The target is a putative dual-specificity RNA methyltransferase, possibly just one domain of it.

Target sequence: MEEKIHLKGVVMEDFVNYAKPSLFLITCKCDWKCCHEANIPITVCQNEPVVRQATKEFLISSIYKAYIDNEITKAVVIGGLEPMLQFEEVLSLLDYFRKQNCNDDFIIYTGYYKEEIEKEIKKLKKYPNVILKYGRYKPNSISHFDETLKIILASDNQYAERIS

Starting minibinder: NGLVRYNRLRGENVMYVVRNEPKLAQLLEQAKALYDEYEDLIEKFEDYEEDEDATDEEYEELLEEARDLEEEFSGFAIKLEARA

Predicted structure:
């Protein structure tokens, strides 16, 4: 039986969200916490073309094959809306890659803070080469360069760390 | 979370984007960070050379750091080519 993950879409070669060229997977569930905490309209996210896309089901094995067949990408980035709301699917994806002996970096962009997802972090730490970016987007905050991801994060409360 | 450049495939309910190119400001900051890491690596090799108690295991750790840095430079070069 093949496991699946629900995504809004895929960026085959993403050069924006990690130090290395990456396969970027766009997750599809959101609890709108960043908008509520910042007192910004939910329509900010609803105007993003990604939010408006239909959700589709992807075979994890097919994602892996597409990744391996592309010699450009050296990492997998999981972002979009909120990956932790699809945590079991994300964990299954990671498990599949590691069972195939692919130890390329996995970067998971979450709007949650570290203290909010300690249970999920514990499960992820069982696998090598996992990086988490924490923190909800805050409008009117100062961007900064993140040394772990080697990219610019939009809010000063956001940061990444290698957890394994 | 991250910003995604988007090309909609007509008649499909799923977004497929071939590439998401980096901005020049971000590339510059990455280049500066890589330069700093290279300088740090040089200092570690200098410390190793001067340390009479340094071990083969410590040298292998330095080699692994050098290989990791080479992979980062390679990924950066691919990003530069993607903008060309």
């Amino acid at each position: 039986m093949e496991e699946k993950i629900h995504l809004k879409g895929v960026v085959m070669e993403d050069f924006v969200n990690y130090a290395k060229p990456s396969l970027f997977l766009i997750t599809c569930k959101c609890d709108w916490k960043c908008c509520h905490e910042a007192n910004i309209p939910i329509t900010v996210c609803q105007n993003e073309p990604v939010v408006r896309q239909a959700t589709k089901e992807f075979l994890i094995s097919s994602i892996y094959k597409a990744y391996i067949d592309n010699e450009i990408t050296k990492a997998v980035v999981i972002g979009g809306l909120e990956p932790m709301l699809q945590f079991e699917e994300v964990l299954s994806l990671l498990d599949y890659f590691r069972k195939q002996n692919c130890n390329d970096d996995f970067i998971i962009y979450t709007g949650y803070y570290k203290e909010e997802i300690e249970k999920e972090i514990k499960k992820l730490k069982k696998y090598p080469n996992v990086i988490l970016k924490y923190g909800r987007y805050k409008p009117n905050s100062i961007s900064h360069f993140d040394e772990t991801l080697k990219i610019i994060l939009a809010s000063d409360n956001q940061y990444a760390e290698r957890i394994s | 979370n991250g910003l995604v450049r988007y090309n909609r495939l007509r008649g499909e309910n799923v977004m497929y984007v071939v590439r998401n190119e980096p901005k020049l400001a971000q590339l510059l900051e990455q280049a500066k960070a890589l330069y700093d890491e290279y300088e740090d690596l040089i200092e570690k090799f200098e410390d190793y050379e001067e340390d009479e108690d340094a071990t083969d295991e410590e040298y292998e750790e330095l080699l692994e750091e050098a290989r990791d840095l080479e992979e980062e430079f390679s990924g950066f070069a691919i990003k530069l080519e993607a903008r060309a």

All the complexes here are predicted structures, and every effect on binding is judged from those models rather than measured.

## Step 1: Q26D

The Q26D variant shows greatly improved predicted binding to the target. In the binder's first helix, Q26 packs against target I151 and hydrogen bonds to the backbone of target V16 and I152. D26 keeps the I151 and I152 contacts and gives up V16. Binder N20 also changes how it bonds to the backbone of target F15, no longer using its own backbone.

The contacts alone don't account for so large a gain. Aspartate is shorter than glutamine, less flexible and a strong hydrogen bond acceptor, so it may simply fit the I152 backbone better. Q26D becomes the baseline.

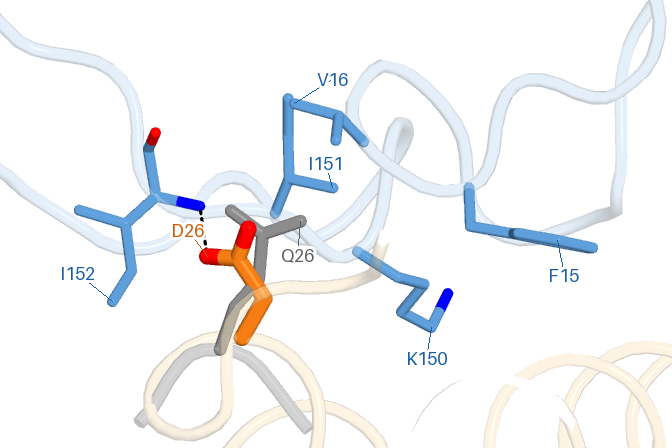
Q26D near target V16, I151 and I152, with the old side chain in gray, the new one in orange and target residues in blue. Throughout, dashed lines are the polar contacts of just the one model drawn; the discussion ignores those that don't recur across predictions.

## Step 2: Q30W

Carrying Q30W, the binder is predicted to outperform the baseline. One helical turn beyond D26, Q30 lies against target A19 and K150 and hydrogen bonds to the A19 backbone. Tryptophan loses that bond but keeps both packing partners and reaches target F145. Binder E29 now touches target I152, binder E72 leans on K150, and binder K79 bonds to the target F15 backbone. Meanwhile, binder A33 loses K150, and binder I78 eases away from target F15 and P21.

A broad ring probably suits this patch, which offers a methyl group, a phenyl ring and the greasy stem of a lysine. W30 joins the baseline.

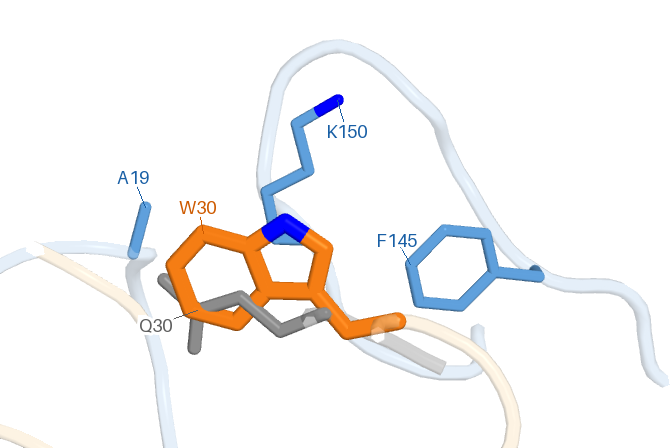
Q30W beside target A19, F145 and K150.

## Step 3: L3I + V14T + Y16N + A82P

With L3I + V14T + Y16N + A82P, predicted recognition of the target is far poorer than the baseline's, and no reliable bound arrangement emerges. In the baseline, L3 has no consistent partner, loop residue V14 rests on target K56 and F58, strand residue Y16 on target M12, and A82, in the second helix, on target F15.

T14 and N16 make contacting side chains more polar, and proline tends to disrupt a helix. Any of these could matter, but their effects can't be separated. None is kept.

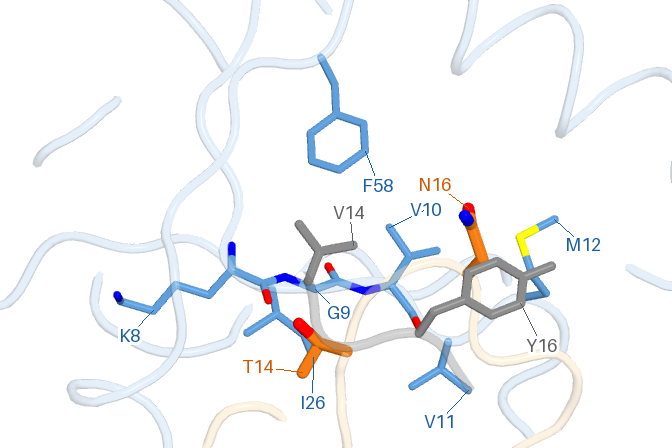
V14T and Y16N, overlaid on the baseline pose near target V10, M12 and F58.

## Step 4: V18L

Against the baseline, the V18L variant loses on predicted affinity. Position 18 sits just past the binder's strand and makes a backbone hydrogen bond with target E13, whichever side chain it carries. The only addition is binder K23 touching target V16, so the contacts don't explain the loss. Valine favors an extended backbone more than leucine does, which might contribute in this setting. The baseline keeps V18.

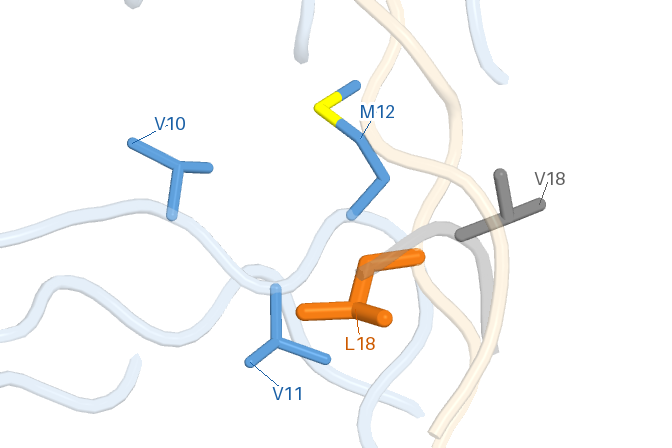
V18L alongside target V10, V11 and M12.

## Step 5: D26R

The D26R variant shows sharply reduced predicted binding. D26 nestles against target I151 and bonds to the I152 backbone, whereas the arginine variant can't be placed on the target with confidence.

Arginine is long, positive and a hydrogen bond donor, nearly the opposite of aspartate. With aspartate ahead of glutamine and arginine also far behind it, the likely preference here is for a compact acceptor. D26 stays.

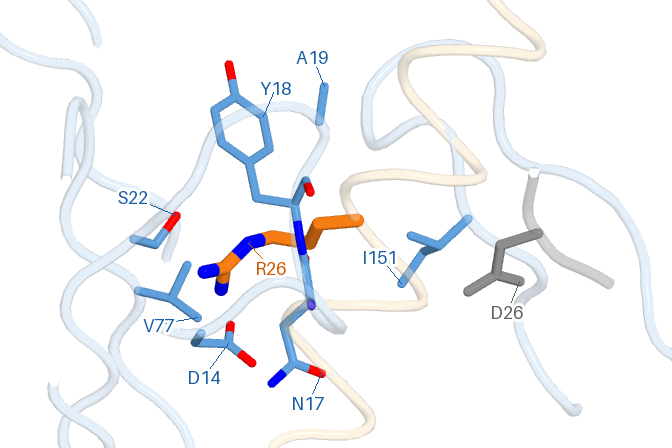
D26R, overlaid on the baseline pose near target D14, Y18, A19 and I151.

## Step 6: Y16F + V17S + E29D + E37N

Carrying Y16F + V17S + E29D + E37N, the binder is predicted to fall far short of the baseline. On the strand, F16 moves from target M12 to V10 and F58, while S17 keeps the backbone bonds to target V10 and M12 and the contact with V11. In the first helix, D29 still touches target F145 and I152. N37 loses the salt bridge that E37 makes to target K150, though it also removes a like charge near target E147. Binder N20 lets go of the target F15 backbone, and binder A33 of target F145.

The lost salt bridge is one suspect, and serine's weaker packing and strand preference is another. Neither is tested alone, and all four substitutions are dropped.

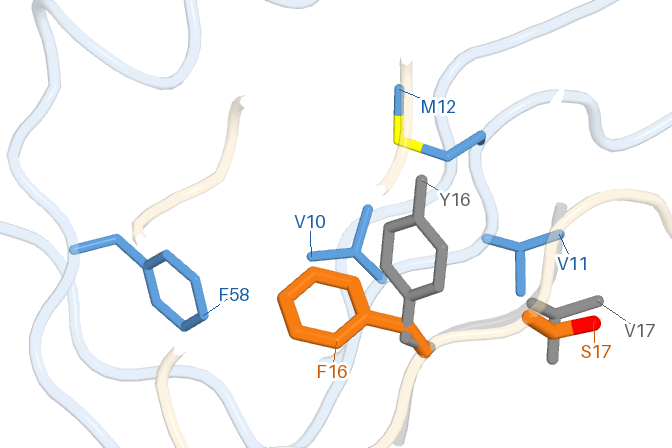
V17S and Y16F beside target V10, V11, M12 and F58.

## Step 7: I78V

In the I78V variant, predicted recognition is about equal to the baseline's. I78, in the second helix, only grazes target P21, and valine does the same. Removing a methyl group presumably costs little where so little is in contact. The baseline retains I78.

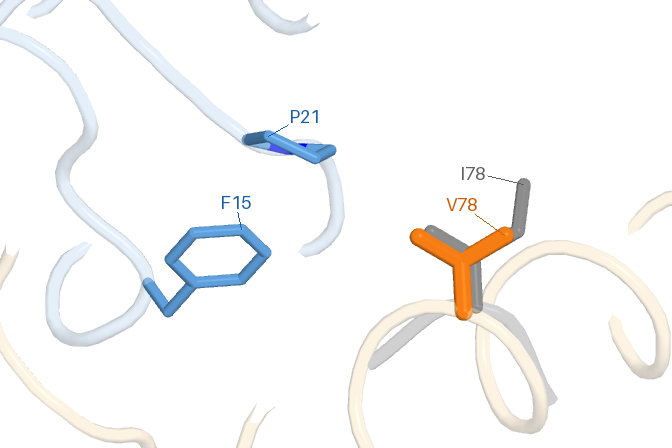
I78V near target F15 and P21.

## Step 8: R19E

Against the baseline, R19E loses heavily on predicted affinity. R19, in the loop after the binder's strand, forms a salt bridge with target E13 and lies along E13 and F15. With glutamate, the model finds no convincing way to dock the binder.

The substitution would put a negative charge beside E13 and shorten the side chain covering F15, so repulsion and lost packing are both plausible causes. As a single substitution, it is good evidence that this position matters. R19 stays.

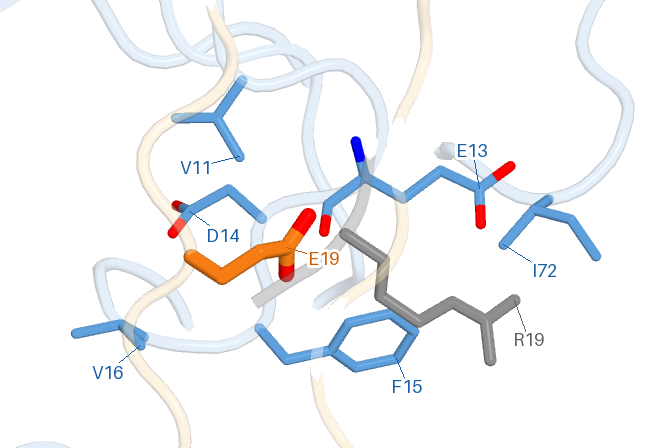
R19E, overlaid on the baseline pose near target E13, D14 and F15.

## Step 9: V18L + N20Q + E21K + E39S

The V18L + N20Q + E21K + E39S variant shows improved predicted binding, and the binder shifts on the target. L18 keeps the backbone bond to target E13. Like N20, Q20 bonds to the target E13 backbone and to D14, and touches V16. It trades packing on D14 for V11, and now pairs with target F15 backbone to backbone. Position 21 only brushes target F15 and V16 before and after, and position 39 has no regular partner. Binder K79 gains contact with target A19.

Q20 shows the clearest local change, and K21 might suit the acidic E13 and D14 nearby on the target, but neither can be credited alone. V18L was unfavorable by itself, so it is either offset by the others or better suited to the new pose. All four enter the baseline.

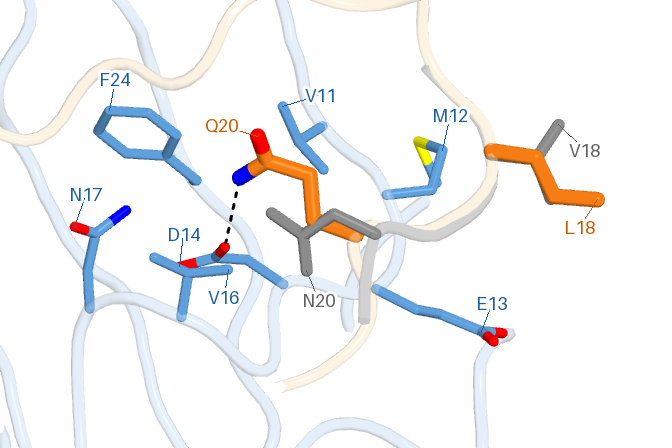
N20Q and V18L beside target V11, E13, D14 and V16.

## Step 10: N13S

Carrying N13S, the binder is predicted to roughly match the baseline. Loop residue N13 skims target Q53 and A54, and serine skims only Q53. Exchanging small polar residues at the rim seems to matter little, and N13 is retained.

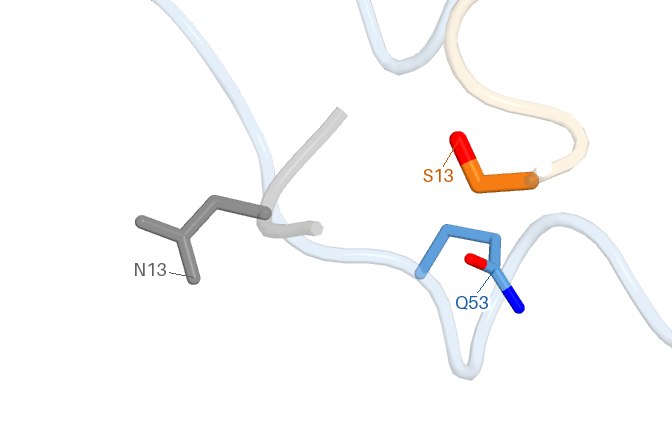
N13S near target Q53, with the baseline binder overlaid on the new pose.

## Step 11: L3F + L9Y + E72L + I78E

With L3F + L9Y + E72L + I78E, predicted recognition is far poorer, and no dependable complex appears. Binder L3, L9 and I78 make only glancing contact in the baseline, with target F24, Q53 and P21 respectively. E72, in the second helix, both packs against target K150 and forms a salt bridge with it.

Leucine can't replace that charge pair, making E72L an obvious suspect. However, a charge at 78 or bulkier loop residues could also disturb the binder's fold. The baseline is unchanged.

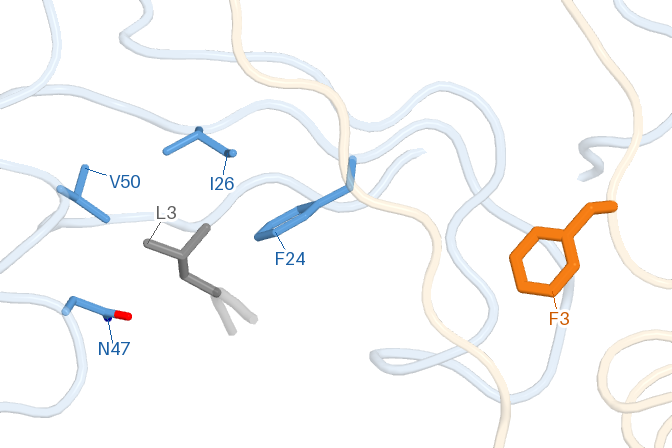
L3F, overlaid on the baseline pose near target F24, I26, N47 and V50.

## Step 12: V14Q

Against the baseline, V14Q roughly ties on predicted affinity. V14 rests against target K56, whereas Q14 loses that contact and bonds to target Q53 through its own backbone. The exchange appears about even, suggesting that this loop position needn't be hydrophobic. V14 remains.

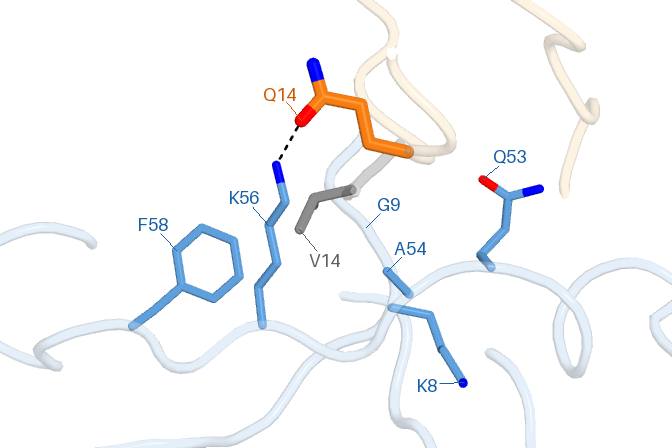
V14Q near target Q53, K56 and F58.

## Step 13: L9M

The L9M variant shows essentially unchanged predicted binding. Loop residue L9 is only just within reach of target Q53, and methionine makes no lasting contact. There is apparently little to lose here with a similarly sized hydrophobic residue. L9 stays.

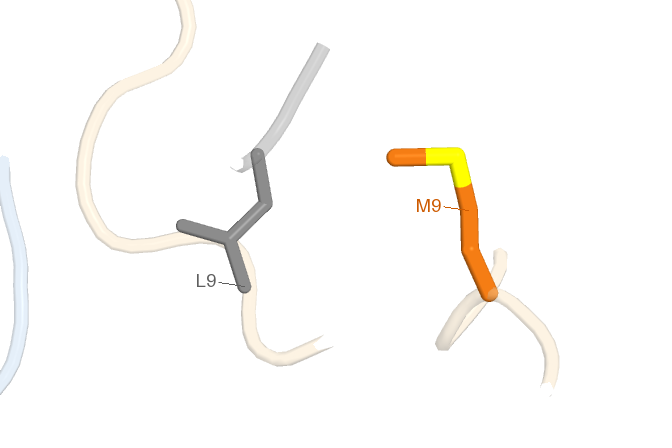
L9M, with the baseline binder overlaid on the new pose and no target residue close enough to draw.

## Step 14: L3F + K23Q + W30F + E72K

Carrying L3F + K23Q + W30F + E72K, the binder is predicted to underperform the baseline badly. Its N-terminus actually gains contacts: F3 packs against target V16 and bonds through its backbone to target N17, while binder N1 reaches target E82, Y109 and T110. Q23 loses a faint contact with target V16. F30 holds on to target K150 but loses A19 and F145, and K72 replaces the salt bridge to K150 with a like charge. Binder K79 also leaves target A19.

The likeliest reading is that new contacts at the tail can't make up for a smaller ring and charge repulsion around K150, though the individual shares are unknown. Nothing is carried forward.

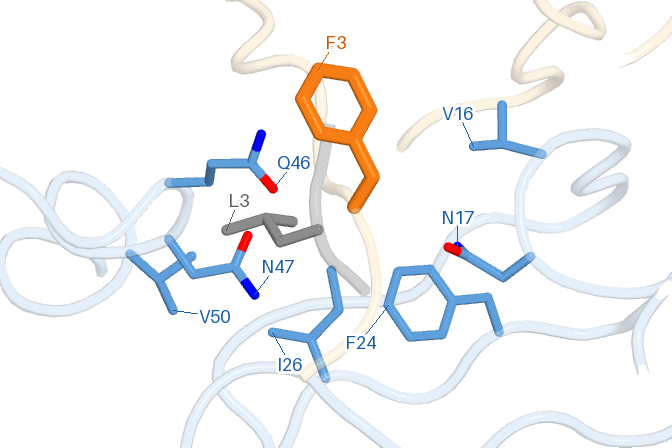
L3F among target V16, N17, F24 and I26.

## Step 15: L3K + E29D + W30E + A82K

With L3K + E29D + W30E + A82K, predicted recognition is far poorer, and the binder's placement becomes uncertain. In the baseline, L3 just brushes target F24, E29 lies on target F145 and I152, W30 spans target A19, F145 and K150, and A82 sits against target F15.

W30E removes the large ring, E29D shortens its neighbor, and A82K puts a long, charged side chain beside a phenylalanine. These could all weaken nonpolar packing, but no single cause is established. The baseline stands.

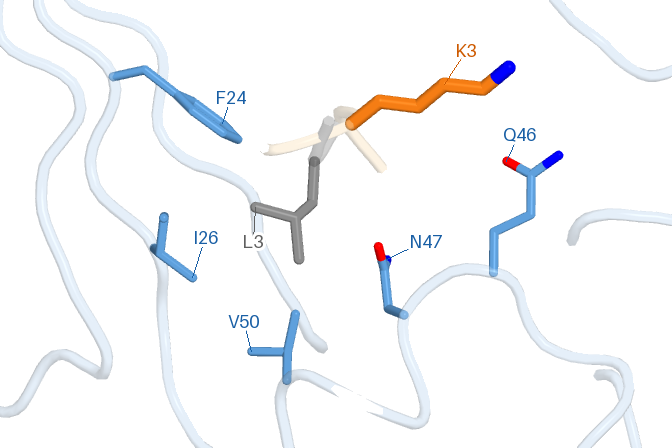
L3K, overlaid on the baseline pose near target F24, I26 and V50.

## Step 16: R5Q

Against the baseline, R5Q about ties on predicted affinity. Neither residue at this N-terminal loop position holds a contact with the target, which probably explains why the charge is dispensable. R5 is retained.

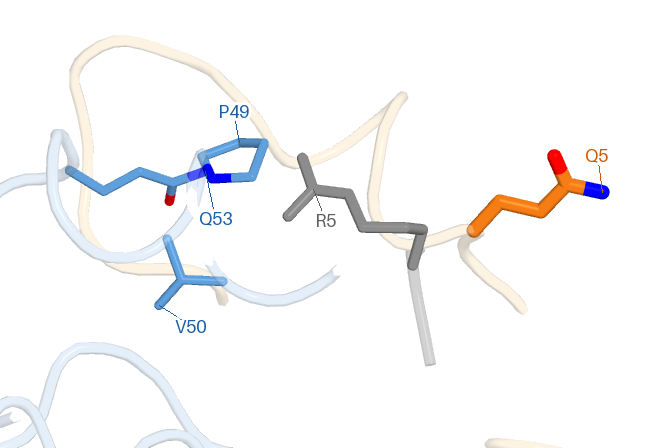
R5Q with target P49, V50 and Q53.

## What the predictions favor

The best design is the one from step 9, carrying V18L + N20Q + E21K + Q26D + Q30W + E39S. It has a confidently modelled interface and is predicted to bind far better than the start.

Final sequence: NGLVRYNRLRGENVMYVLRQKPKLADLLEWAKALYDEYSDLIEKFEDYEEDEDATDEEYEELLEEARDLEEEFSGFAIKLEARA

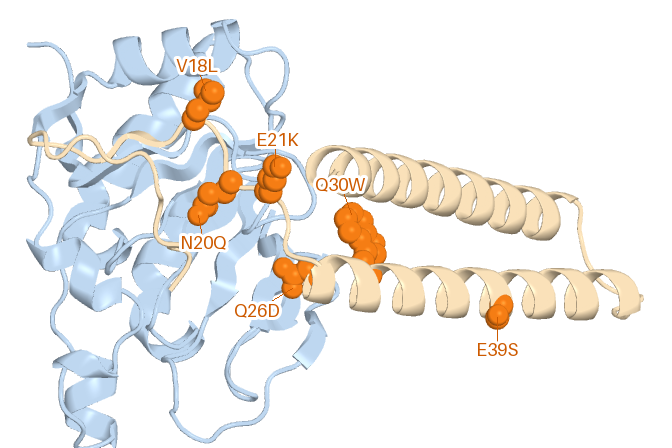
The final complex, with the target in pale blue, the binder in pale orange and side chains that differ from the start as orange spheres.

The predictions favor a binder whose residues 15 to 20 run along target K8 to F15 and pair with it through the backbone. Within that stretch, they favor arginine at 19, against target E13 and F15, and a polar amide at 20 that can bond to target D14. Glutamine fills that role in the best design, though it is only tested in combination.

On the first helix, the best supported choices are a short acceptor, D26, at the target I152 backbone and a large aromatic, W30, across target A19, F145 and K150. Binder E37 and E72 supply negative partners for K150, while P22, K79 and the small A82 pack around target F15. These last roles rest on modelled contacts and, for some, on combined substitutions.

The clearest things to avoid are an acid at 19 and a long cation at 26, with a milder warning against V18L on its own. Combinations that remove an acid beside target K150 or shrink W30 also fare very poorly. Binder positions 5, 9, 13, 14 and 78 tolerate the single substitutions tried, but none of those brings a predicted gain.